# A nanobody against the helix and strand edge of CorC

A surface made of a short helix, a strand edge and a few loops poses a mixed chemical problem. A binder must cover nonpolar side chains while giving buried polar groups partners to replace the water they lose. Here that surface belonged to CorC, a bacterial magnesium and cobalt efflux protein. Every gain, loss or lack of change described here was estimated by computation, as were the structures, and none was measured.

Target sequence: MSSSSGEIEDEYDEEEDIDFRQLSRHTWTVRALASIEDFNDAFDTHFSDEEVDTIGGLVMQAFGHLPARGESIDIDGYQFKVAMADSRRIIQVHVKLPDDAPQPKLEE

Starting nanobody: QVQLVESGGGLVQPGGSLRLSCAASGSTSLIVGMGWYRQAPGEQRESVASMDLKGVTNYADSVKGRFTISRDNAKNTVALQMNSLKPEDTAVYYCHAKYIRGNGLDDYWGQGTQVTVSS

Computed backbone of the complex, before any changes:
């Protein structure tokens, strides 16, 4: 089987492809392409996915424009800070949970 | 699936005024900003004025103080009030909208309306 190490790692390394990764007690890295449905399931939240489908879309809608890296906004007590973005899209956000939020459920 | 329709262009003498209007229709809930661009023959399309969902505006230096972008209370409609018009304002003016798609933004454009400033 011919492959590059990057392709093999992508196929077998779920940590590099996962939508949510914990950074600290109350802060998580979230891929902007993660679905709102998956976020709601993991974080026990009820953000609407009727108009936008992804966390990146939710954040852009809340800002009312495409935010730059380092900008943050509070949505229902969750602080979303743009960690990675380019001129046309958000790539990754850091989400700070409210102090009283339930701990997210991770997939086995 | 957004359509943008401009109106209000025309011929005007230097120093005159025109008001452009742009109505958005279709799936407008995902529009996060609207504005105006213009293009003169042989030149690149340039931004003139824009407004985001929070009402924050931006203007090209060449029109600042003369042009005003505003939003109709019916929403999804923006207008450009153009005062003290100069021959260099002659161009096709295009309505523009920024639209959320996935984790990024797409651009939508109207068909354009001609503004001609000539004595």
């Amino acid at each position: 089987m011919s492959s590059s190490s990057g392709e093999i790692e992508d196929e077998y390394d779920e940590e590099e492809d996962i939508d949510f990764r914990q950074l600290s007690r109350h802060t998580w890295t979230v891929r902007a392409l993660a679905s709102i449905e998956d976020f709601n399931d993991a974080f026990d939240t009820h953000f609407s996915d009727e108009e936008v489908d992804t966390i990146g879309g939710l954040v852009m809608q809340a800002f009312g424009h495409l935010p730059a890296r380092g900008e943050s906004i509070d949505i229902d007590g969750y602080q979303f800070k743009v960690a990675m973005a380019d001129s046309r899209r958000i790539i990754q956000v850091h989400v700070k949970l409210p102090d009283d939020a339930p701990q997210p459920k991770l997939e086995e | 699936q957004v359509q943008l329709v401009e109106s209000g262009g025309g011929l005007v003498q230097p120093g005159g005024s025109l008001r452009l209007s742009c109505a958005a229709s279709g799936s407008t809930s995902l529009i996060v900003g609207m504005g105006w661009y213009r293009q003169a023959p042989g030149e690149q399309r340039e931004s003139v004025a824009s407004m985001d969902l929070k009402g924050v505006t931006n203007y090209a230096d060449s029109v600042k103080g003369r042009f005003t972008i505003s939003r109709d209370n019916a929403k999804n409609t923006v207008a450009l009030q153009m005062n003290s018009l100069k021959p260099e304002d002659t161009a096709v003016y295009y309505c523009h909208a920024k639209y959320i798609r996935g984790n990024g933004l797409d651009d939508y454009w109207g068909q354009g309306t001609q503004v001609t400033v000539s004595s």

Residues are numbered sequentially along each chain, without an antibody numbering scheme. Those belonging to CorC are marked "target", and all others are the binder's. Each variant was built on the running best and compared with it.

## CDR3 and the strand edge

The first variant was G102->Y/L105->R. The backbone of G102 hydrogen-bonded to target T54, while L105 lay against target M60 and L66 and made backbone hydrogen bonds with target R88. Predicted affinity decreased sharply, and no reliable pose emerged. Tyrosine may have crowded the loop, or arginine may have suited the nonpolar patch poorly.

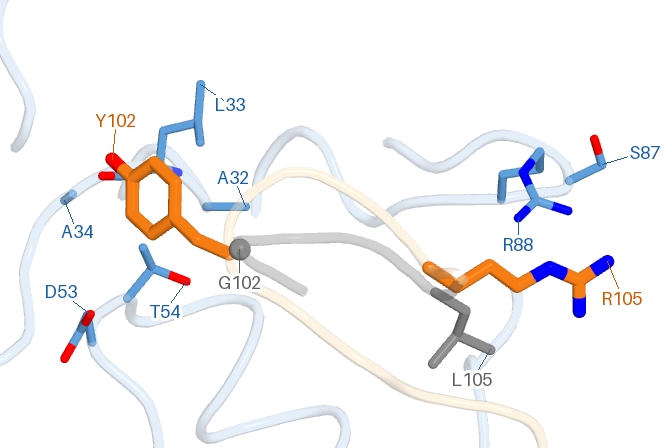
G102->Y/L105->R laid onto the earlier pose near target T54 and R88, with old side chains gray, new ones orange and target residues blue. These views use one predicted model apiece and draw its polar contacts as dashes; a bond that most other predictions lack is treated as absent in the text.

In K54->Y/I100->N, the lysine had hydrogen-bonded to the backbone of target A62, and the isoleucine had rested on target V52, M60 and Q61. The calculation strongly disfavored the pair and could not place the binder confidently. Losing isoleucine's nonpolar cover was one plausible cause.

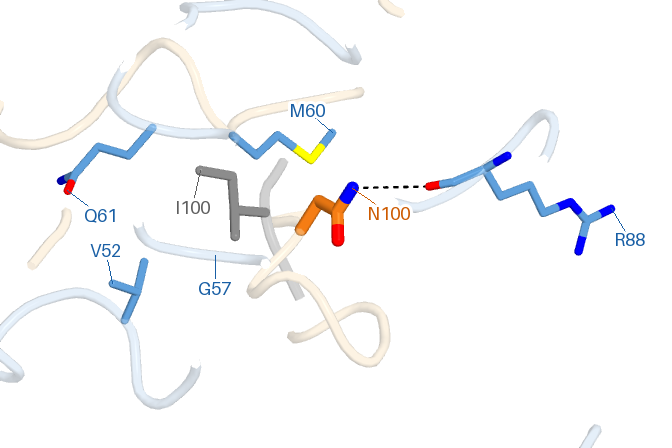
I100->N near target V52, M60 and Q61.

G102->S/N103->Y changed the tip of CDR3. Next to the G102 bond with target T54, N103 touched target A32, L33 and R89 and bonded to the backbone of target I90 through both backbone and side chain. Binding was predicted to weaken greatly, with no dependable pose. Either larger residue could have disturbed this close approach.

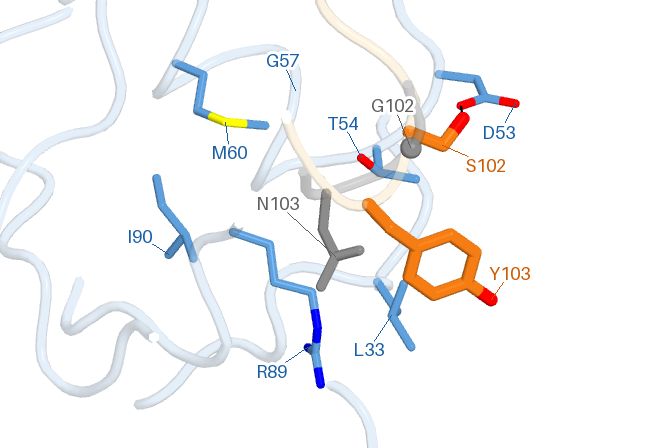
G102->S/N103->Y near target L33, T54 and I90.

## CDR2 and the CDR3 tip

D52->N/K54->H replaced an aspartate that grazed target G64 and H65 and the lysine bonded to target A62. This was predicted to diminish binding. N52 remained marginal, and H54 only brushed target A62, F63 and G64, so the lost hydrogen bond may have mattered.

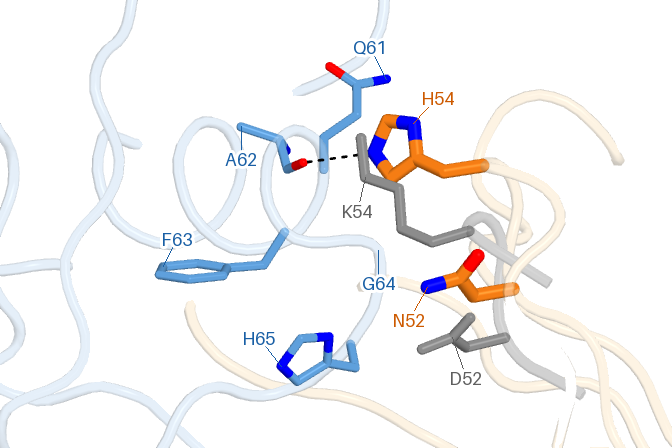
D52->N/K54->H near target A62, G64 and H65.

V32->S/G102->L combined a CDR1 valine that scarcely reached target G64 with the glycine beside target T54. The edits were predicted to destabilize the complex severely, and no pose was trustworthy. Glycine allows tight turns that leucine may resist, although serine could also have contributed.

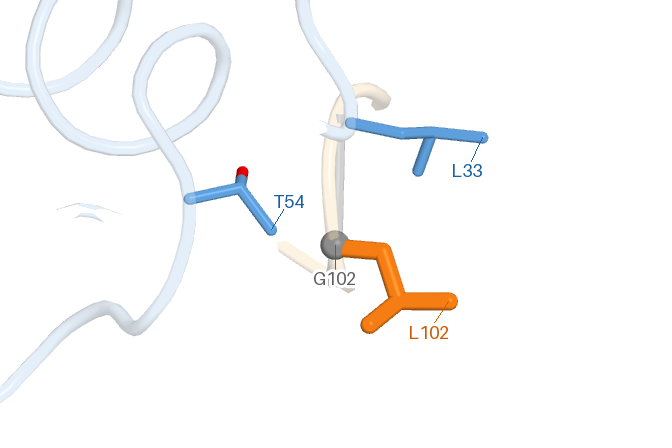
G102->L near target L33 and T54.

Next came G102->D/L105->F, at the bond to target T54 and the leucine covering target M60 and L66. Predicted affinity fell steeply, again without a settled pose. Phenylalanine kept the nonpolar character, so its shape or the new aspartate may have been responsible.

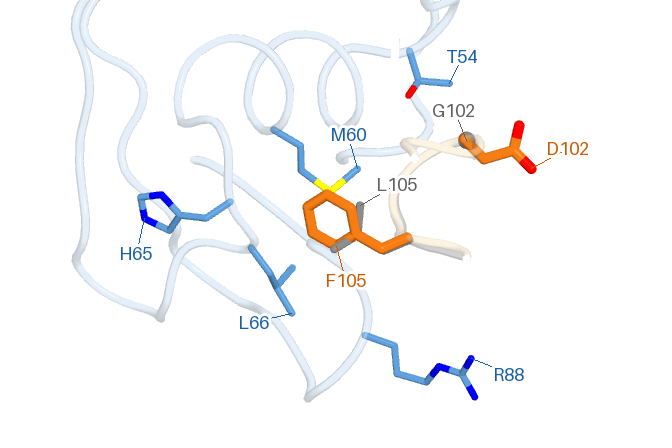
G102->D/L105->F near target T54, M60 and L66.

L53->M/I100->W altered the residue lying on target G64 and the one against target V52, M60 and Q61. A large weakening of binding was predicted, and the binder's placement was uncertain. Both replacements were hydrophobic, suggesting that fit mattered too. The starting design remained the running best.

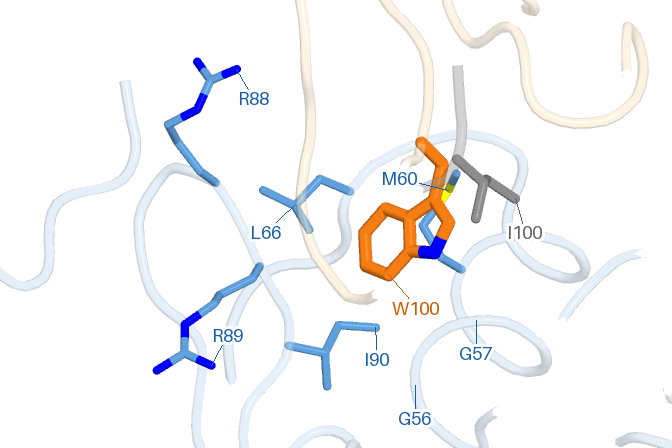
I100->W near target G57, M60 and L66.

## The CDR3 flanks and the end of the helix

K98->S/D106->E involved a lysine with no steady target contact and an aspartate that barely met target R88. The calculation favored this variant, and it became the running best. S98 and E106 were no more engaged than their predecessors, so contacts did not explain the gain.

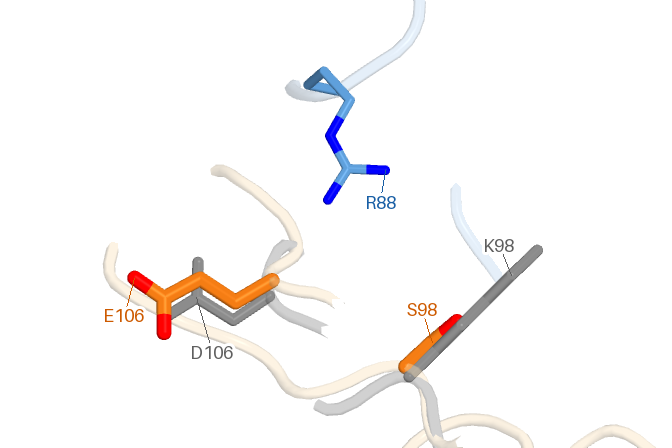
K98->S/D106->E with target R88.

In K54->H/G104->A, the lysine still bonded to target A62, and the glycine skimmed target M60, R88 and R89. The pair was predicted to strengthen binding and was carried forward. H54 kept the backbone bond, while A104 settled against target R89. Because histidine had also appeared in a disfavored variant, alanine's added packing was a tempting but unproven explanation.

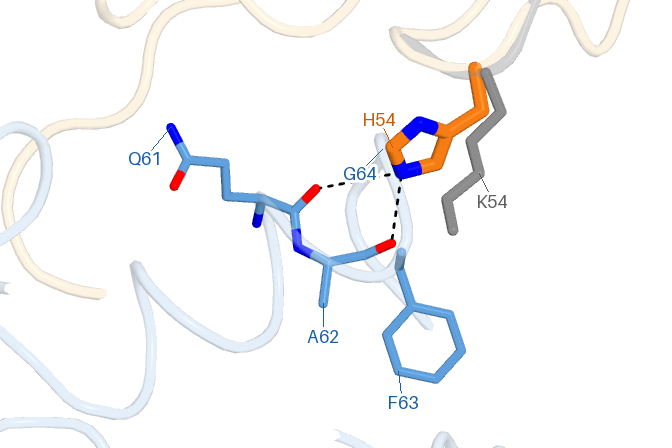
K54->H near target Q61, A62 and G64.

H54->M/G102->K changed the residues hydrogen-bonded to target A62 and T54, respectively. Predicted affinity decreased markedly. M54, unable to donate a side-chain hydrogen bond, merely grazed target F63. K102 kept its bond to target T54, touched target L33 and added a backbone bond with target G57. A side chain could therefore fit here, and the loss may have come from methionine or from loop strain.

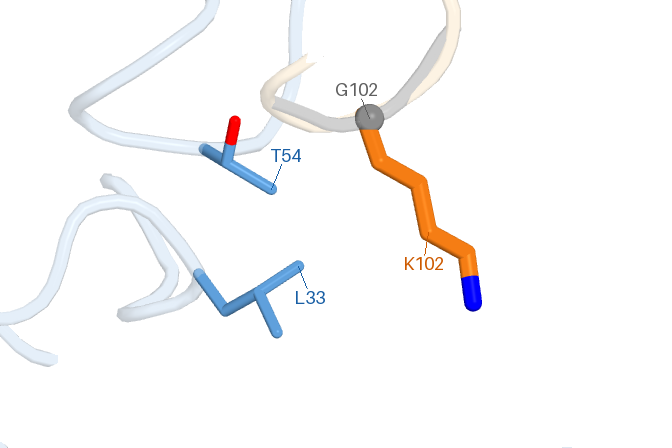
G102->K near target L33 and T54.

Before D52->T/N103->A, the aspartate now contacted target G64 and hydrogen-bonded to target H65, while the asparagine met target A32, L33 and I90. The variant was heavily disfavored by the calculation. T52 touched target H65 without the bond, and H54 shifted its bond from target A62 to F63. A103 retained its packing and backbone pairing, reached target G56, and lost the side-chain bond to target I90. Either the CDR2 rearrangement or the CDR3 change could have been costly.

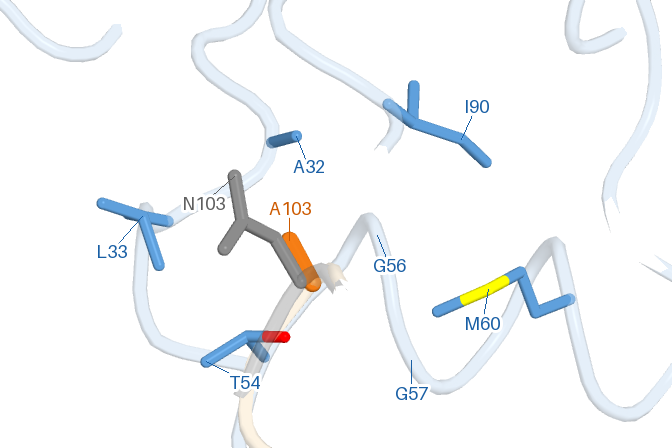
N103->A near target A32, L33, G56 and I90.

## CDR1 and the neighboring loops

V32->L/D52->N took the valine barely touching target G64 and the aspartate contacting target G64 and H65. These edits were predicted to boost binding, giving a new running best. L32 spread over target M60, G64 and H65, and N52 bonded to the backbone of target G64. L30 and L53 gained contact with target Q61, although I100 lost it. Leucine's longer reach probably filled a gap, but asparagine's share was not isolated.

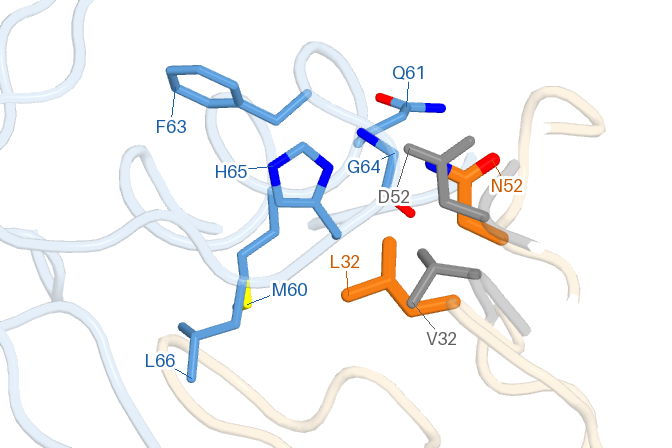
V32->L/D52->N near target M60, G64 and H65.

L30->G/Y99->H removed a leucine resting on target Q61 and a tyrosine without lasting target contact. Predicted affinity was essentially unchanged, so the running best stayed. G30 grazed target E51, S29 moved against that same residue, and H99 remained uninvolved. The leucine's contact appeared dispensable.

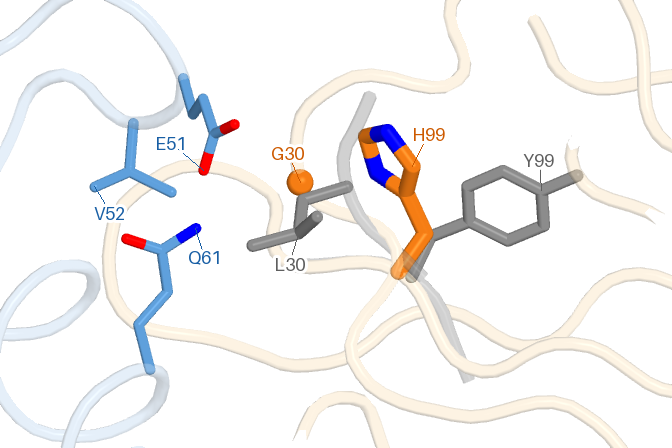
L30->G/Y99->H near target E51, V52 and Q61.

I100->N/N103->D changed the cover over target V52 and M60 and the residue bonded to target I90. The complex was predicted to be greatly destabilized. N100 hydrogen-bonded to target G57 and Q61 but left target V52, while D103 lost the bonds to target I90. The new polar contacts seemingly could not repay the lost nonpolar cover, or the cost of an aspartate near backbone carbonyls.

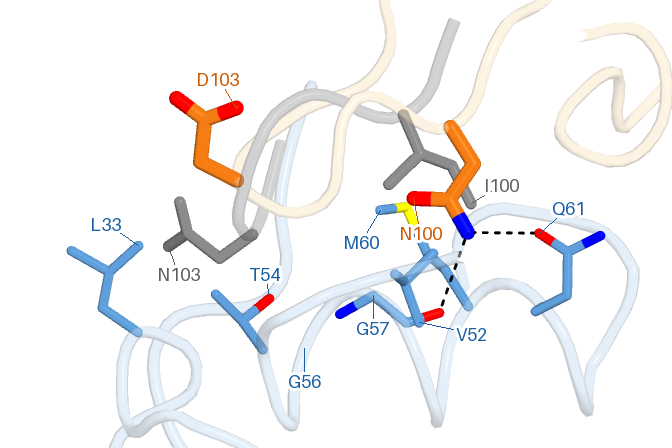
I100->N/N103->D near target L33, V52, G57 and Q61.

N52->E/N103->G replaced the asparagines bonded to the backbones of target G64 and I90. The calculation found little difference, and the pair was not kept. E52 touched and hydrogen-bonded to target H65. G103 made only glancing contacts, and G102 lost its bond to target T54. The bonds to target I90 were thus not indispensable, perhaps because glutamate compensated or glycine let the loop relax.

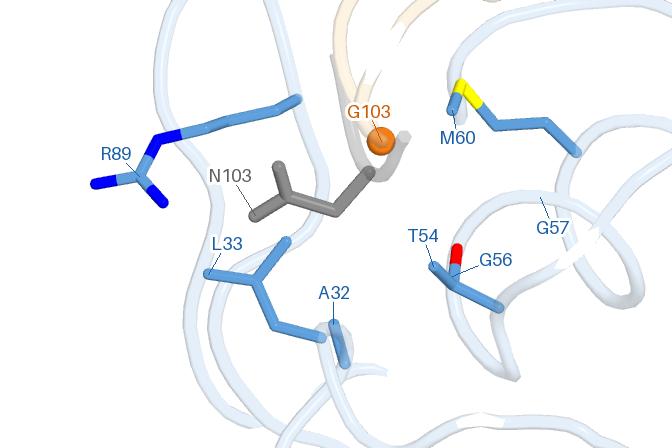
N103->G near target L33, T54, M60 and R89.

## CDR1 over the helix

In L32->S/A104->E, the leucine had covered target M60, G64 and H65, and the alanine had touched target R89. Binding was predicted to diminish substantially. S32 barely reached the target, and N52 lost its hold on target G64. E104 still touched target R89 but formed no salt bridge. Lost leucine packing was a likely contributor.

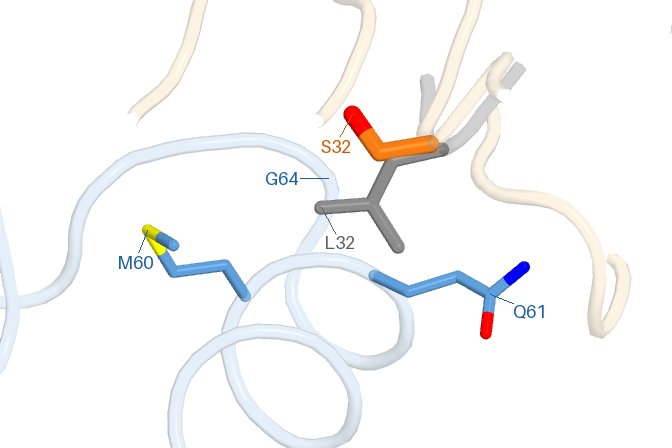
L32->S near target M60, Q61 and G64, with the old binder laid onto the new pose.

L30->N/L32->D replaced the leucine on target Q61 and the one on target M60, G64 and H65. Predicted affinity dropped sharply, leaving no credible pose. Since position 30 had tolerated glycine, a charge against the methionine was the likelier problem.

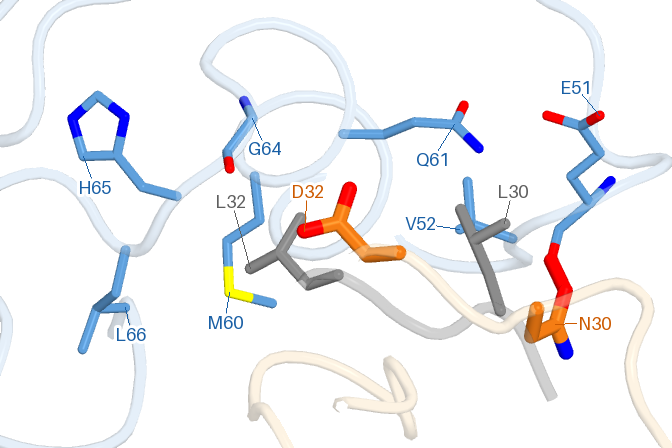
L30->N/L32->D near target M60, Q61, G64 and H65.

L30->V/N52->L altered the contact with target Q61 and the bond to target G64. No appreciable change in binding was predicted, and the running best stood. V30 touched target E51, V52 and Q61, and I100 regained target Q61, while L52 only brushed target G64 and H65. Extra packing may have offset the missing hydrogen bond.

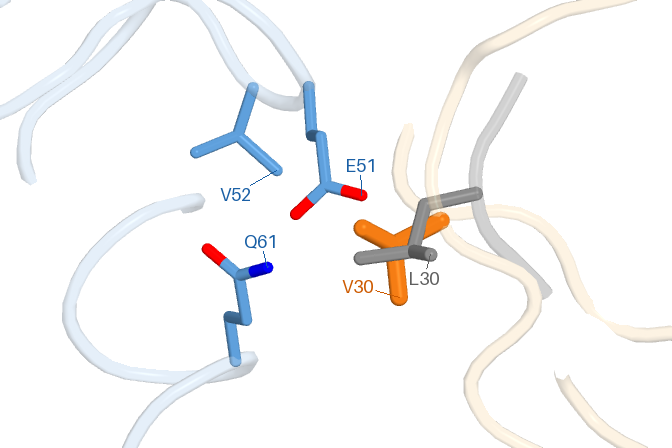
L30->V near target E51, V52 and Q61.

L30->V/L32->R again changed the leucines on target Q61 and on target M60, G64 and H65. It was predicted to weaken binding considerably and was discarded. V30 touched target E51, while R32 scarcely met target G64. Valine had been tolerated in the preceding variant, which pointed to arginine's failure to replace the leucine packing.

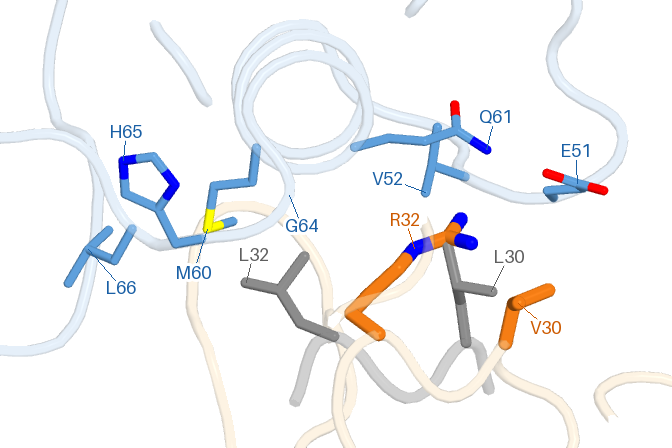
L30->V/L32->R near target E51, M60, G64 and H65.

## The whole interface

The overall best carried V32->L/D52->N/K54->H/K98->S/G104->A/D106->E. It had a confidently modelled interface and was predicted to bind far better than the start.

Final nanobody: QVQLVESGGGLVQPGGSLRLSCAASGSTSLILGMGWYRQAPGEQRESVASMNLHGVTNYADSVKGRFTISRDNAKNTVALQMNSLKPEDTAVYYCHASYIRGNALEDYWGQGTQVTVSS

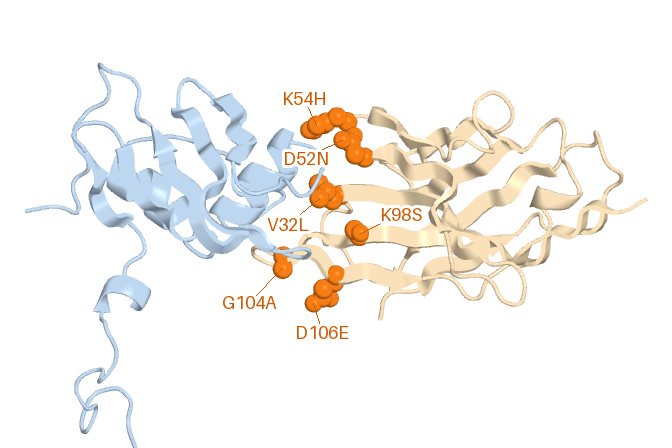
The final complex, with the target pale blue, the binder pale orange and side chains that differ from the start as orange spheres.

The predictions favored medium-sized aliphatic side chains around target M60: L32 toward target G64 and H65, I100 toward target V52, and L105 toward target L66. At the end of the helix, they favored a hydrogen-bond donor at position 54, where histidine reached the backbones of target Q61 and A62, with L53 alongside. In CDR3 they favored small residues, G102 beside target T54 and A104 against target R89, with N103 pairing with target I90 or possibly giving way to glycine. Positions 30 and 52 accepted more varied chemistry.

The calculations argued against polar or charged replacements for the three aliphatic residues, aromatic rings at 100, 103 or 105, alanine or aspartate at 103, and any tested substitute for G102. Because edits always came in pairs, each of these preferences remained an inference.